The starting design is a 118-residue nanobody with no reliably predicted way of sitting on its target, an HPt domain-containing protein from Bacteroidota.

Target sequence: MDIKWNTSLLDLKNLIGISRGDPDQILKYLEQFQKLIPPRLAQLQQGLGKKDREMIRKIVHQMSPQLQFFGIEGIGTTITRLEFEYETLPMEELEDLVKHLIINLESALLEIVRIIRTYFK

Starting nanobody: EVQLVESGGGLVQPGGSLRLSCTASGMISGINSMGWYRQAPGNQRELAATIFSDGTAYYADSVKGRFTISRDKNTVYLQMNSLKPEDTAVYYCHLRALGPDLLAEDYWGQGTQVTVSS

Modelled complex:
Amino acid sequence: MDIKWNTSLLDLKNLIGISRGDPDQILKYLEQFQKLIPPRLAQLQQGLGKKDREMIRKIVHQMSPQLQFFGIEGIGTTITRLEFEYETLPMEELEDLVKHLIINLESALLEIVRIIRTYFK
Amino acid sequence: EVQLVESGGGLVQPGGSLRLSCTASGMISGINSMGWYRQAPGNQRELAATIFSDGTAYYADSVKGRFTISRDKNTVYLQMNSLKPEDTAVYYCHLRALGPDLLAEDYWGQGTQVTVSS
């Protein structure tokens, strides 16, 4: 199923594949993203504020399969570095990676709202 | 119902090479990464190498420059060159995927023995 949702932030190929093109299943996954990610954003903000490397790594580890599945563009290297280099990165660089992740997740959530409104309402 | 089938382990002399492979089968919702962990006797299991679905690879410092990970669809390979006695371990294939409820699921192979000895 080719869905042209005019999005540069999300590559939904994986989501569509696993849903086998079923619109109801696609919508269910999009709604699960809206439910699961905001608490993780709040935790990332806390980890950033506390400069807590272990907390940040744990949150990123838990999210990585979800983020990869939703095809969020531009964060693959950021996720990998936060997950596996968190102990050795200079704190300033670690913080920049977390901020980059947060900004992209916030943008992806807005894009998902637009997709749901446009194609499923 | 996900199954990981490993092959390629064995006995090799120091300086030698081995190539491990692992094929994932079953109902796999979306592979995030595939890789190899290893466990020497008396030690904890540790990451050797992993490759993400976007092609990004990560290596433990102890194997950088000697091991190369690659992936073709549902099969992951570990090319191990310049093997040292310290590389002796059981090597476990690992797959991380997204489950039906969007939670991460980790799958492990049964392990393949790599022994580097004179």
């Amino acid at each position: 199923m080719d869905i042209k949702w005019n999005t540069s932030l999300l590559d939904l190929k994986n989501l569509i594949g696993i849903s086998r093109g079923d619109p109801d299943q696609i919508l269910k996954y999009l709604e699960q993203f809206q439910k699961l990610i905001p608490p993780r954003l709040a935790q990332l903000q806390q980890g950033l504020g506390k400069k807590d490397r272990e907390m940040i790594r744990k949150i990123v580890h838990q999210m990585s399969p979800q983020l990869q599945f939703f095809g969020i563009e531009g964060i693959g290297t950021t996720i990998t570095r936060l997950e596996f280099e968190y102990e050795t990165l200079p704190m300033e660089e670690l913080e920049d990676l977390v901020k980059h992740l947060i900004i992209n997740l916030e943008s992806a959530l807005l894009e998902i709202v637009r997709i749901i409104r446009t194609y499923f309402k | 119902e996900v199954q990981l089938v490993e092959s390629g382990g064995g006995l090799v002399q120091p300086g030698g090479s081995l190539r491990l492979s692992c094929t994932a089968s079953g109902m796999i919702s979306g592979i995030n990464s595939m890789g190899w962990y290893r466990q020497a006797p008396g030690n904890q299991r540790e990451l050797a190498a992993t490759i993400f679905s976007d092609g990004t690879a990560y290596y433990a410092d102890s194997v950088k420059g000697r091991f190369t990970i690659s992936r073709d669809k549902n099969t992951v390979y570990l090319q191990m060159n310049s093997l040292k006695p310290e590389d002796t371990a059981v090597y476990y294939c690992h797959l991380r995927a997204l489950g039906p409820d969007l939670l991460a699921e980790d799958y492990w192979g049964q392990g393949t023995q790599v022994t580097v000895s004179s």

The structures and binding effects described here may be plausible, but all are computed, not measured. Residues are numbered sequentially along each chain, without an antibody scheme. Each mutant is made from the incumbent, the best nanobody so far, and its edits carry forward only if it takes that place.

## Mutant 1: S53R/L98T

S53R adds a charge to CDR2, and L98T puts a small polar residue in CDR3. Neither old residue has assignable contacts. The predicted outcome for engagement of the target is a loss. The pose remains unresolved, so contacts cannot explain why.

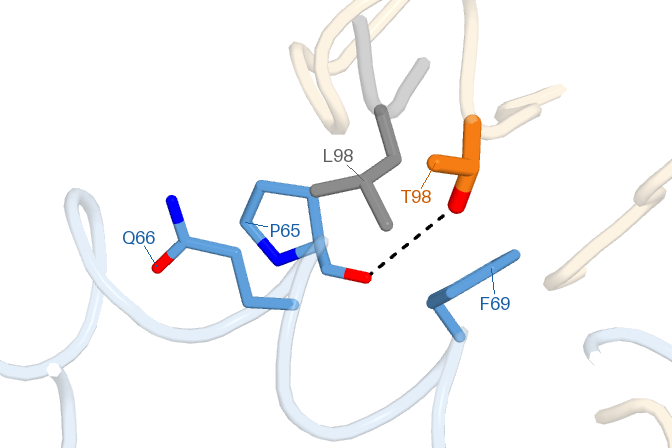
L98T near target P65, Q66 and F69, with the old side chain gray, the new one orange and target residues blue. In every panel, a dashed line is a polar contact in that particular model; the text follows the consensus of the predictions, so the two can differ.

## Mutant 2: F52R/L98V

F52R replaces a CDR2 ring with arginine, and L98V shortens a CDR3 side chain, again with no known partners. Predicted affinity increases greatly, and this mutant becomes the incumbent. A defined pose appears: R52 hydrogen-bonds to target S64 and Q68 and lies against I79, while V98 rests on target P65 and F69. A polar anchor beside a compact hydrophobic contact may settle the nanobody, though neither edit can be credited alone.

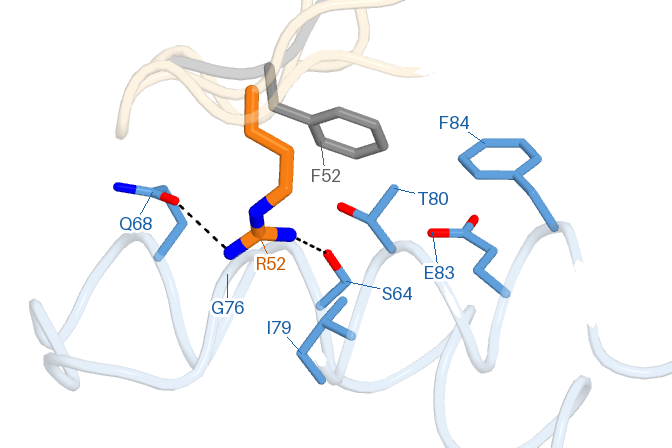
F52R with target S64, Q68 and I79.

## Mutant 3: T50F/Y58R

In CDR2, T50 touches target F84, and Y58 lies across target T80, F84 and E85. The modelled grip of T50F/Y58R is far looser. F50 still meets F84, and R58 contacts T80 and F84 and forms a salt bridge with E85, but binder T56 leaves target G76 and T80. The new side chains may displace the loop at a cost the salt bridge cannot repay.

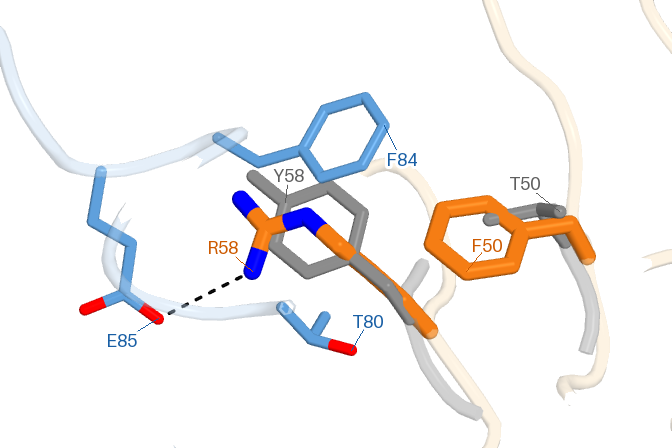
T50F/Y58R with target T80, F84 and E85.

## Mutant 4: N32D/R52S

N32, in CDR1, hydrogen-bonds to target S64 and touches P65, while R52 bonds to target S64 and Q68. N32D/R52S is predicted to be a large regression from the incumbent. D32 keeps a bond to S64 but not to its backbone, and S52 finds no lasting partner. Binder S53 gains a bond to Q68, apparently too little to replace what is lost.

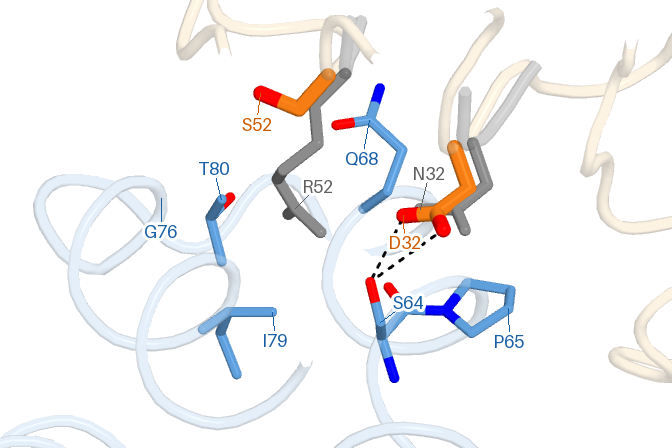
N32D/R52S with target S64, P65 and Q68.

## Mutant 5: R52N/Y58P

These edits replace the arginine reaching target S64 and Q68 and the tyrosine covering target T80, F84 and E85. The computed outcome for engagement is a heavy loss. No dependable pose remains. Shorter reach, a missing aromatic ring and proline's backbone constraint could all contribute.

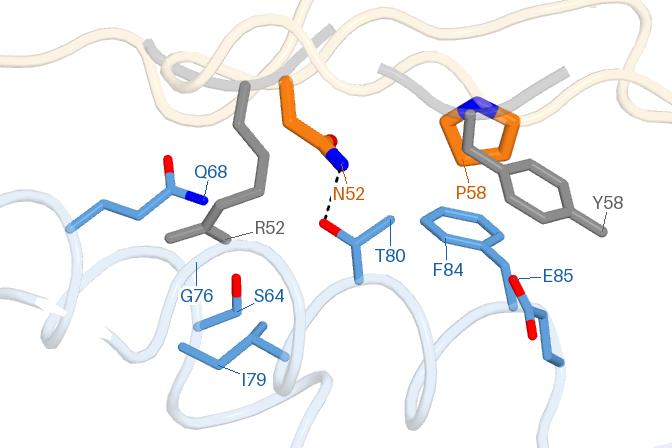
R52N/Y58P with target S64, Q68, T80 and F84.

## Mutant 6: R52S/V98L

R52S shortens the partner of target S64 and Q68, and V98L restores leucine over target P65 and F69. Predicted affinity decreases sharply. L98 keeps valine's partners, but S52 only grazes Q68, and neighbouring CDR2 packing falls away. The missing arginine is a likely cause, although leucine may share the blame.

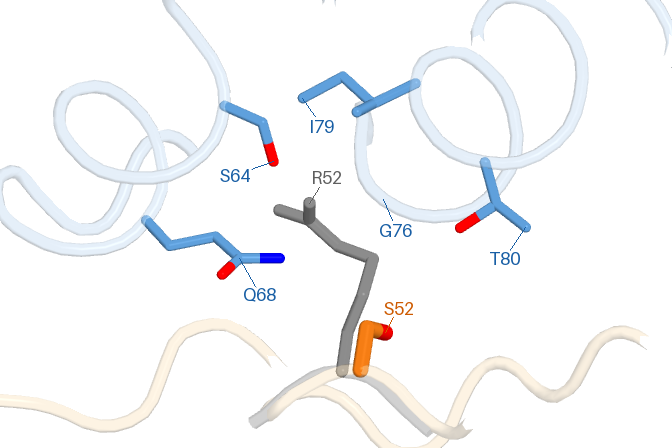
R52S with target S64, Q68 and I79.

## Mutant 7: Y58H/V98T

Y58 covers target T80, F84 and E85, and V98 sits on target P65 and F69. With Y58H/V98T, the expected grip is looser. H58 keeps the same neighbours, while T98 touches F69 and hydrogen-bonds to the backbone of P65. A smaller ring and an added hydroxyl may be poorer matches for these largely nonpolar patches.

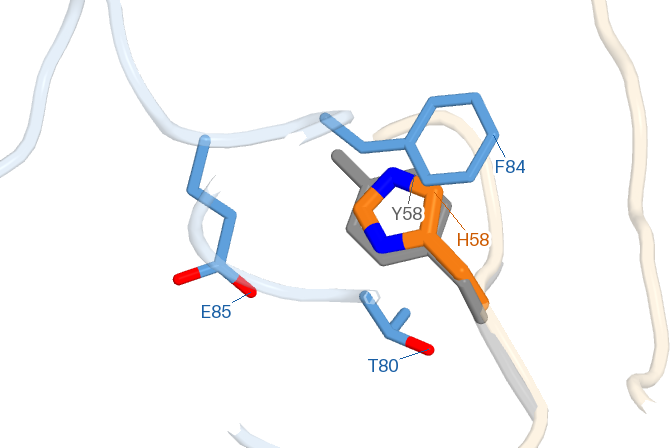
Y58H with target T80, F84 and E85.

## Mutant 8: T56G/L102F

T56, in CDR2, meets target G76 and T80. L102, in CDR3, nestles against target Q32, F69 and F70, its backbone bonding to Q66. T56G/L102F is a predicted step back from the incumbent. F102 adds packing with target Y29 and Q66, but G56 scarcely reaches the surface and binder R52 loses its bond to Q68. Glycine may loosen CDR2, or the larger ring may shift the pose.

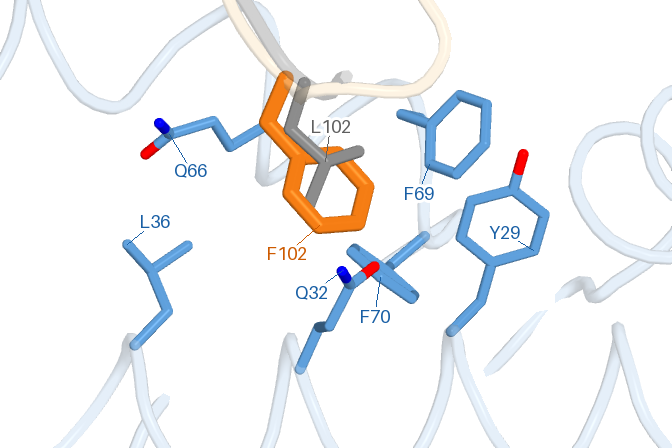
L102F with target Y29, Q32, F69 and F70.

## Mutant 9: N32S/A104W

N32 bonds to target S64, and both it and A104, in CDR3, touch target P65. For engagement, N32S/A104W brings a predicted loss. S32 no longer bonds to S64. W104 reaches target H61, while binder R96 gives up contacts there and pairs with target E83, suggesting that tryptophan crowds it aside.

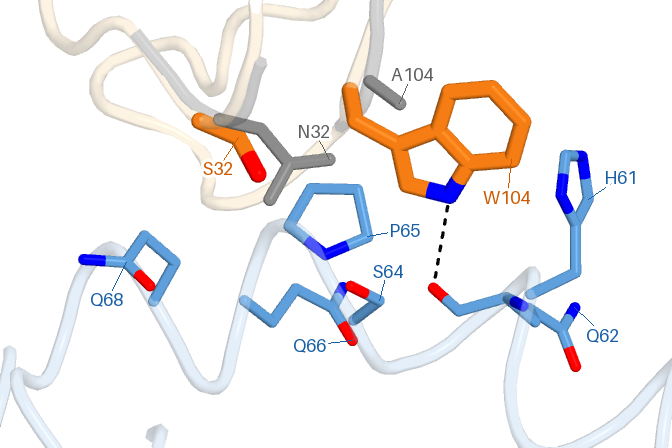
N32S/A104W with target H61, S64 and P65.

## Mutant 10: S29F/Y58W

S29, in CDR1, only brushes target I18, while Y58 lies over target T80, F84 and E85. Predicted affinity increases with S29F/Y58W, making it the incumbent. Binder F29 now packs against I18, and W58 keeps tyrosine's partners. Either ring, or both, probably buries more nonpolar surface.

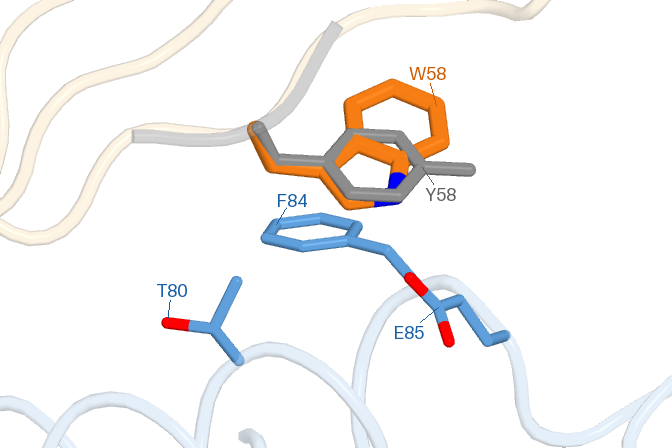
Y58W with target T80, F84 and E85.

## Mutant 11: I31V/A104P

I31, in CDR1, makes marginal contact with target Q68, as A104 now does with target P65. The modelled grip of I31V/A104P is tighter, and both edits carry forward. V31 lies against target N14 and Q68, its backbone bonding to N14, and P104 meets target Q62 and P65. Binder S33 and the S53 backbone gain bonds to Q68, while R52 releases Q68 and N32 releases S64. A trimmer side chain and a stiffer CDR3 may let the loops seat better.

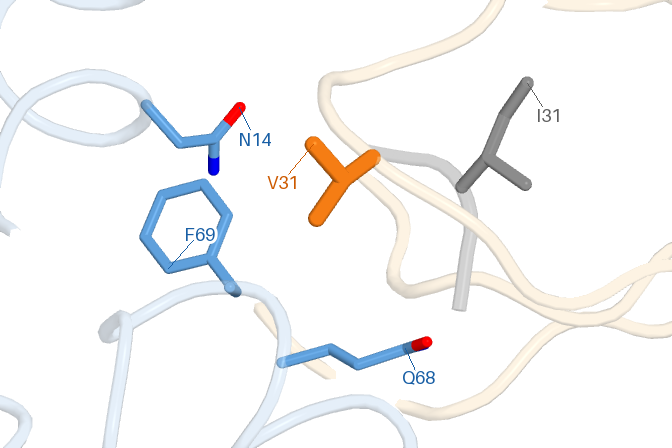
I31V with target N14, Q68 and F69.

## Mutant 12: R96K/P100Y

In CDR3, R96 bonds to target H61 and packs against H61 and P65, while P100 skims target Y29. R96K/P100Y is predicted to fall far behind the incumbent. K96 keeps the bonds and adds a salt bridge to target E83, but stops packing against H61. Y100 hardly engages, and binder V31 loses its contacts. The nanobody may shift at CDR1's expense.

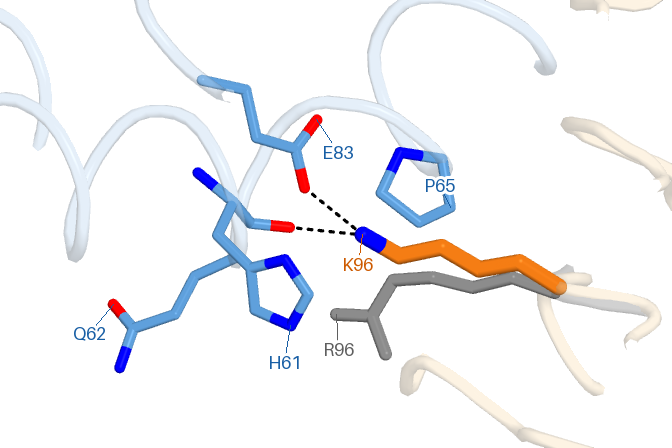
R96K with target H61, P65 and E83.

## Mutant 13: V31A/N32D

V31 holds target N14 and Q68, whereas N32 now only brushes Q68. The computed result of V31A/N32D is a loss of engagement. D32 bonds to target S64 and gains packing, but A31 lets go of N14, and binder S33 and the S53 backbone lose their bonds to Q68. Alanine may be too small to support this arrangement, or aspartate may pull the loop away.

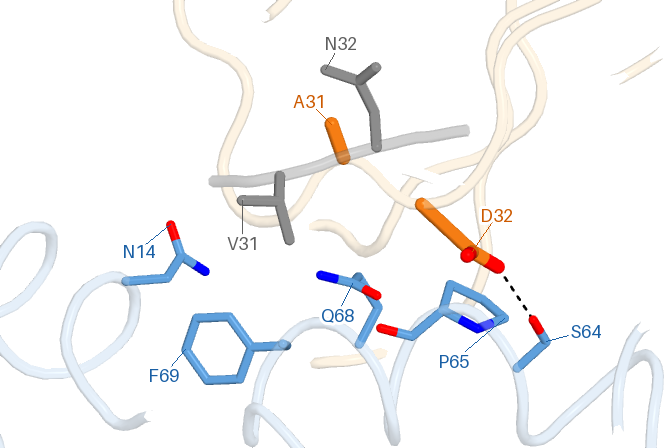
V31A/N32D with target N14, S64 and Q68.

## Mutant 14: V98L/L102V

V98 contacts target P65, Q66 and F69, and L102 spans target Y29, Q32, F69 and F70. Predicted affinity drops steeply with V98L/L102V. L98 keeps the same partners, but V102 retains only Y29 and the backbone bond to Q66, and binder V31 disengages. Valine seems too short for the aromatic patch, and extra bulk at 98 may add to the cost.

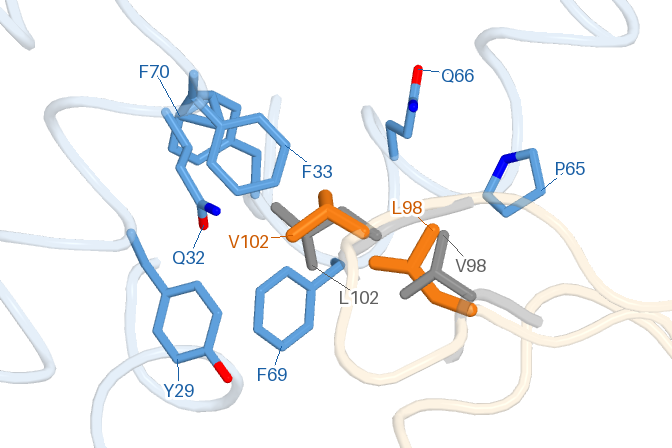
V98L/L102V with target Y29, P65, F69 and F70.

## Mutant 15: T56V/A97V

T56 rests on target G76, and A97, in CDR3, hardly reaches target P65. The expected grip of T56V/A97V is about as tight as before, so the incumbent stays. V56 adds contact with target T80, while V97 remains peripheral. Valine resembles threonine in shape, so the hydroxyl at 56 may matter little.

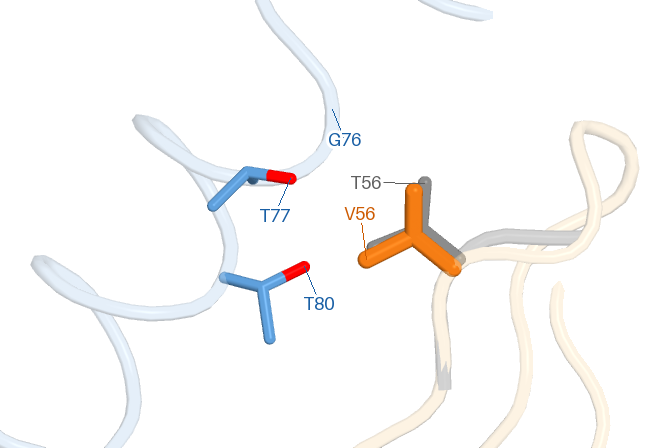
T56V with target G76, T77 and T80.

## Mutant 16: R52F/W58F

R52 bonds to target S64 and touches G76. W58 covers target T80, F84 and E85 and hydrogen-bonds to E85. R52F/W58F is a large predicted regression. F52 lies against Q68, T80 and F84, and F58 keeps tryptophan's packing partners. Phenylalanine side chains cannot donate hydrogen bonds, and packing alone seems a poor substitute.

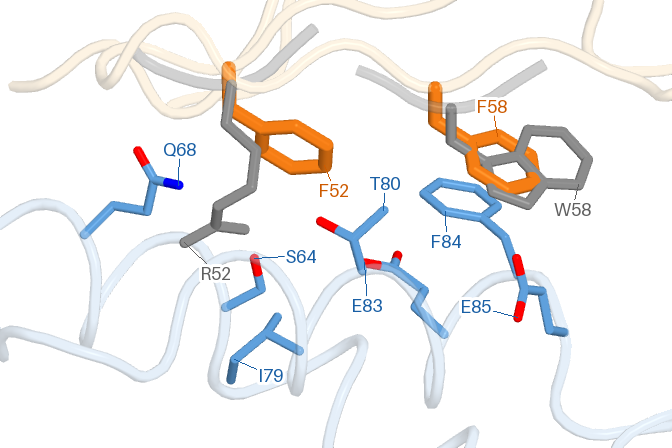
R52F/W58F with target S64, Q68, F84 and E85.

## Mutant 17: N32D/R96Q

N32 lies at the edge of target Q68, and R96 engages target H61 and P65. The predicted outcome of N32D/R96Q is a major loss of engagement. D32 gains a bond to target S64, but Q96 keeps only the H61 backbone bond and the P65 contact, and binder V31 detaches. Weaker contact with H61 and a rearranged CDR1 are both plausible causes.

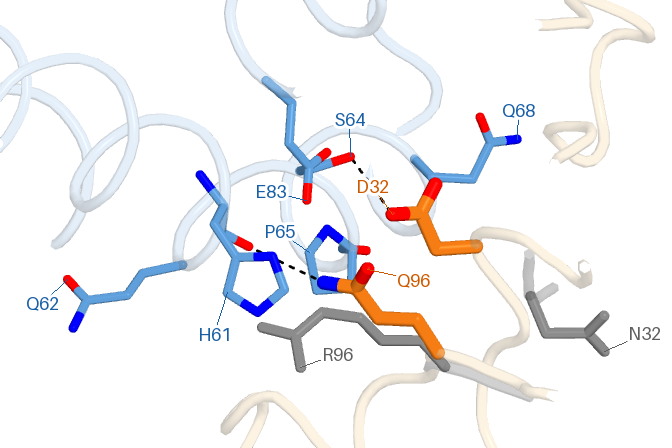
N32D/R96Q with target H61, S64 and P65.

## Mutant 18: S33Y/S53N

S33, in CDR1, and S53, in CDR2, both hydrogen-bond to target Q68. Computed affinity decreases with S33Y/S53N. Y33 bonds to target T80 and E83 instead, N53 merely touches Q68, and binder V31 loses its hold. Small hydroxyl side chains probably fit around Q68 better than these larger ones.

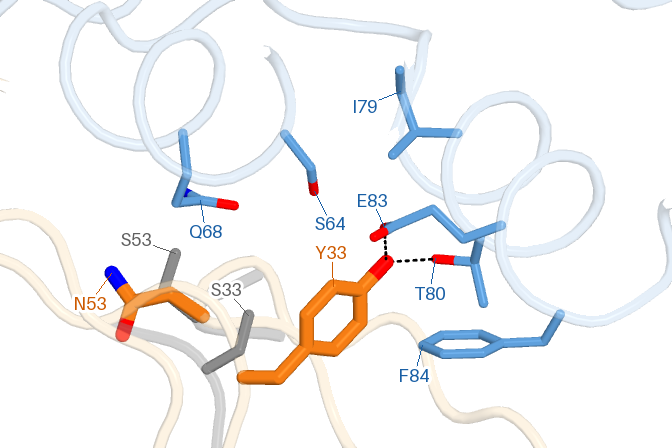
S33Y/S53N with target Q68, T80 and E83.

## Mutant 19: R52P/L102M

R52 engages target S64 and G76, and L102 sits among target Y29, Q32, F69 and F70. The predicted grip of R52P/L102M is looser. M102 keeps the aromatic partners but not Q32, P52 makes only glancing contact, and binder T56 leaves G76. Losing arginine's reach probably contributes.

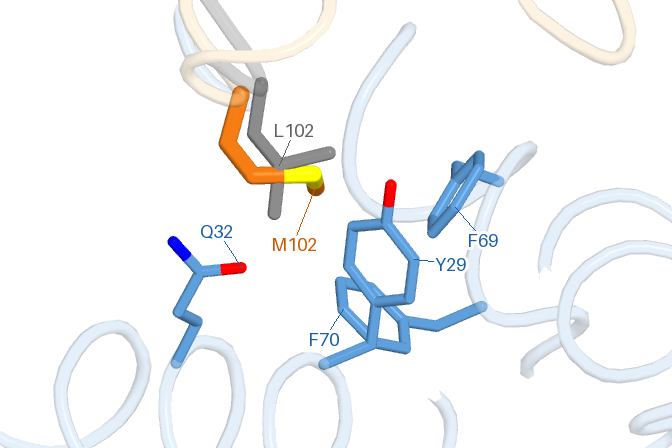
L102M with target Y29, Q32, F69 and F70.

## The resulting design

The best design is mutant 11, which carries S29F/I31V/F52R/Y58W/L98V/A104P. Its interface is modelled with confidence, and it is predicted to bind far better than the start.

Final nanobody: EVQLVESGGGLVQPGGSLRLSCTASGMIFGVNSMGWYRQAPGNQRELAATIRSDGTAWYADSVKGRFTISRDKNTVYLQMNSLKPEDTAVYYCHLRAVGPDLLPEDYWGQGTQVTVSS

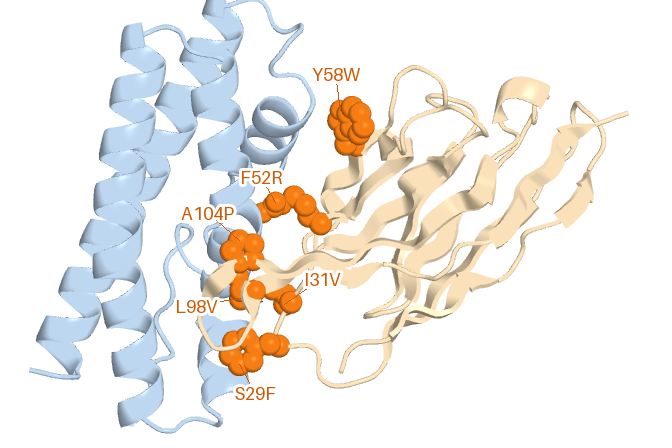
The final complex, with the target pale blue, the binder pale orange and side chains that differ from the start as orange spheres.

## What this target wants

Because edits come in pairs, preferences at single positions are inferences. At the polar centre, the predictions favor a long hydrogen-bond donor, arginine, at binder 52 for target S64, small serines at 33 and 53 for target Q68, and arginine at 96 for target H61.

Around that centre, they favor nonpolar side chains of matched size: tryptophan at binder 58 over target T80, F84 and E85, phenylalanine at 29 against target I18, and leucine at 102 reaching target F69 and F70. Compact residues suit the remaining sites, with valine at 31 beside target N14, and valine at 98 and proline at 104 on target P65.

The predictions argue against replacing either arginine, shrinking 58 or 102, or putting aspartate at binder 32. They also discourage gaining a salt bridge or extra packing at the cost of CDR1's hold on target N14 and Q68.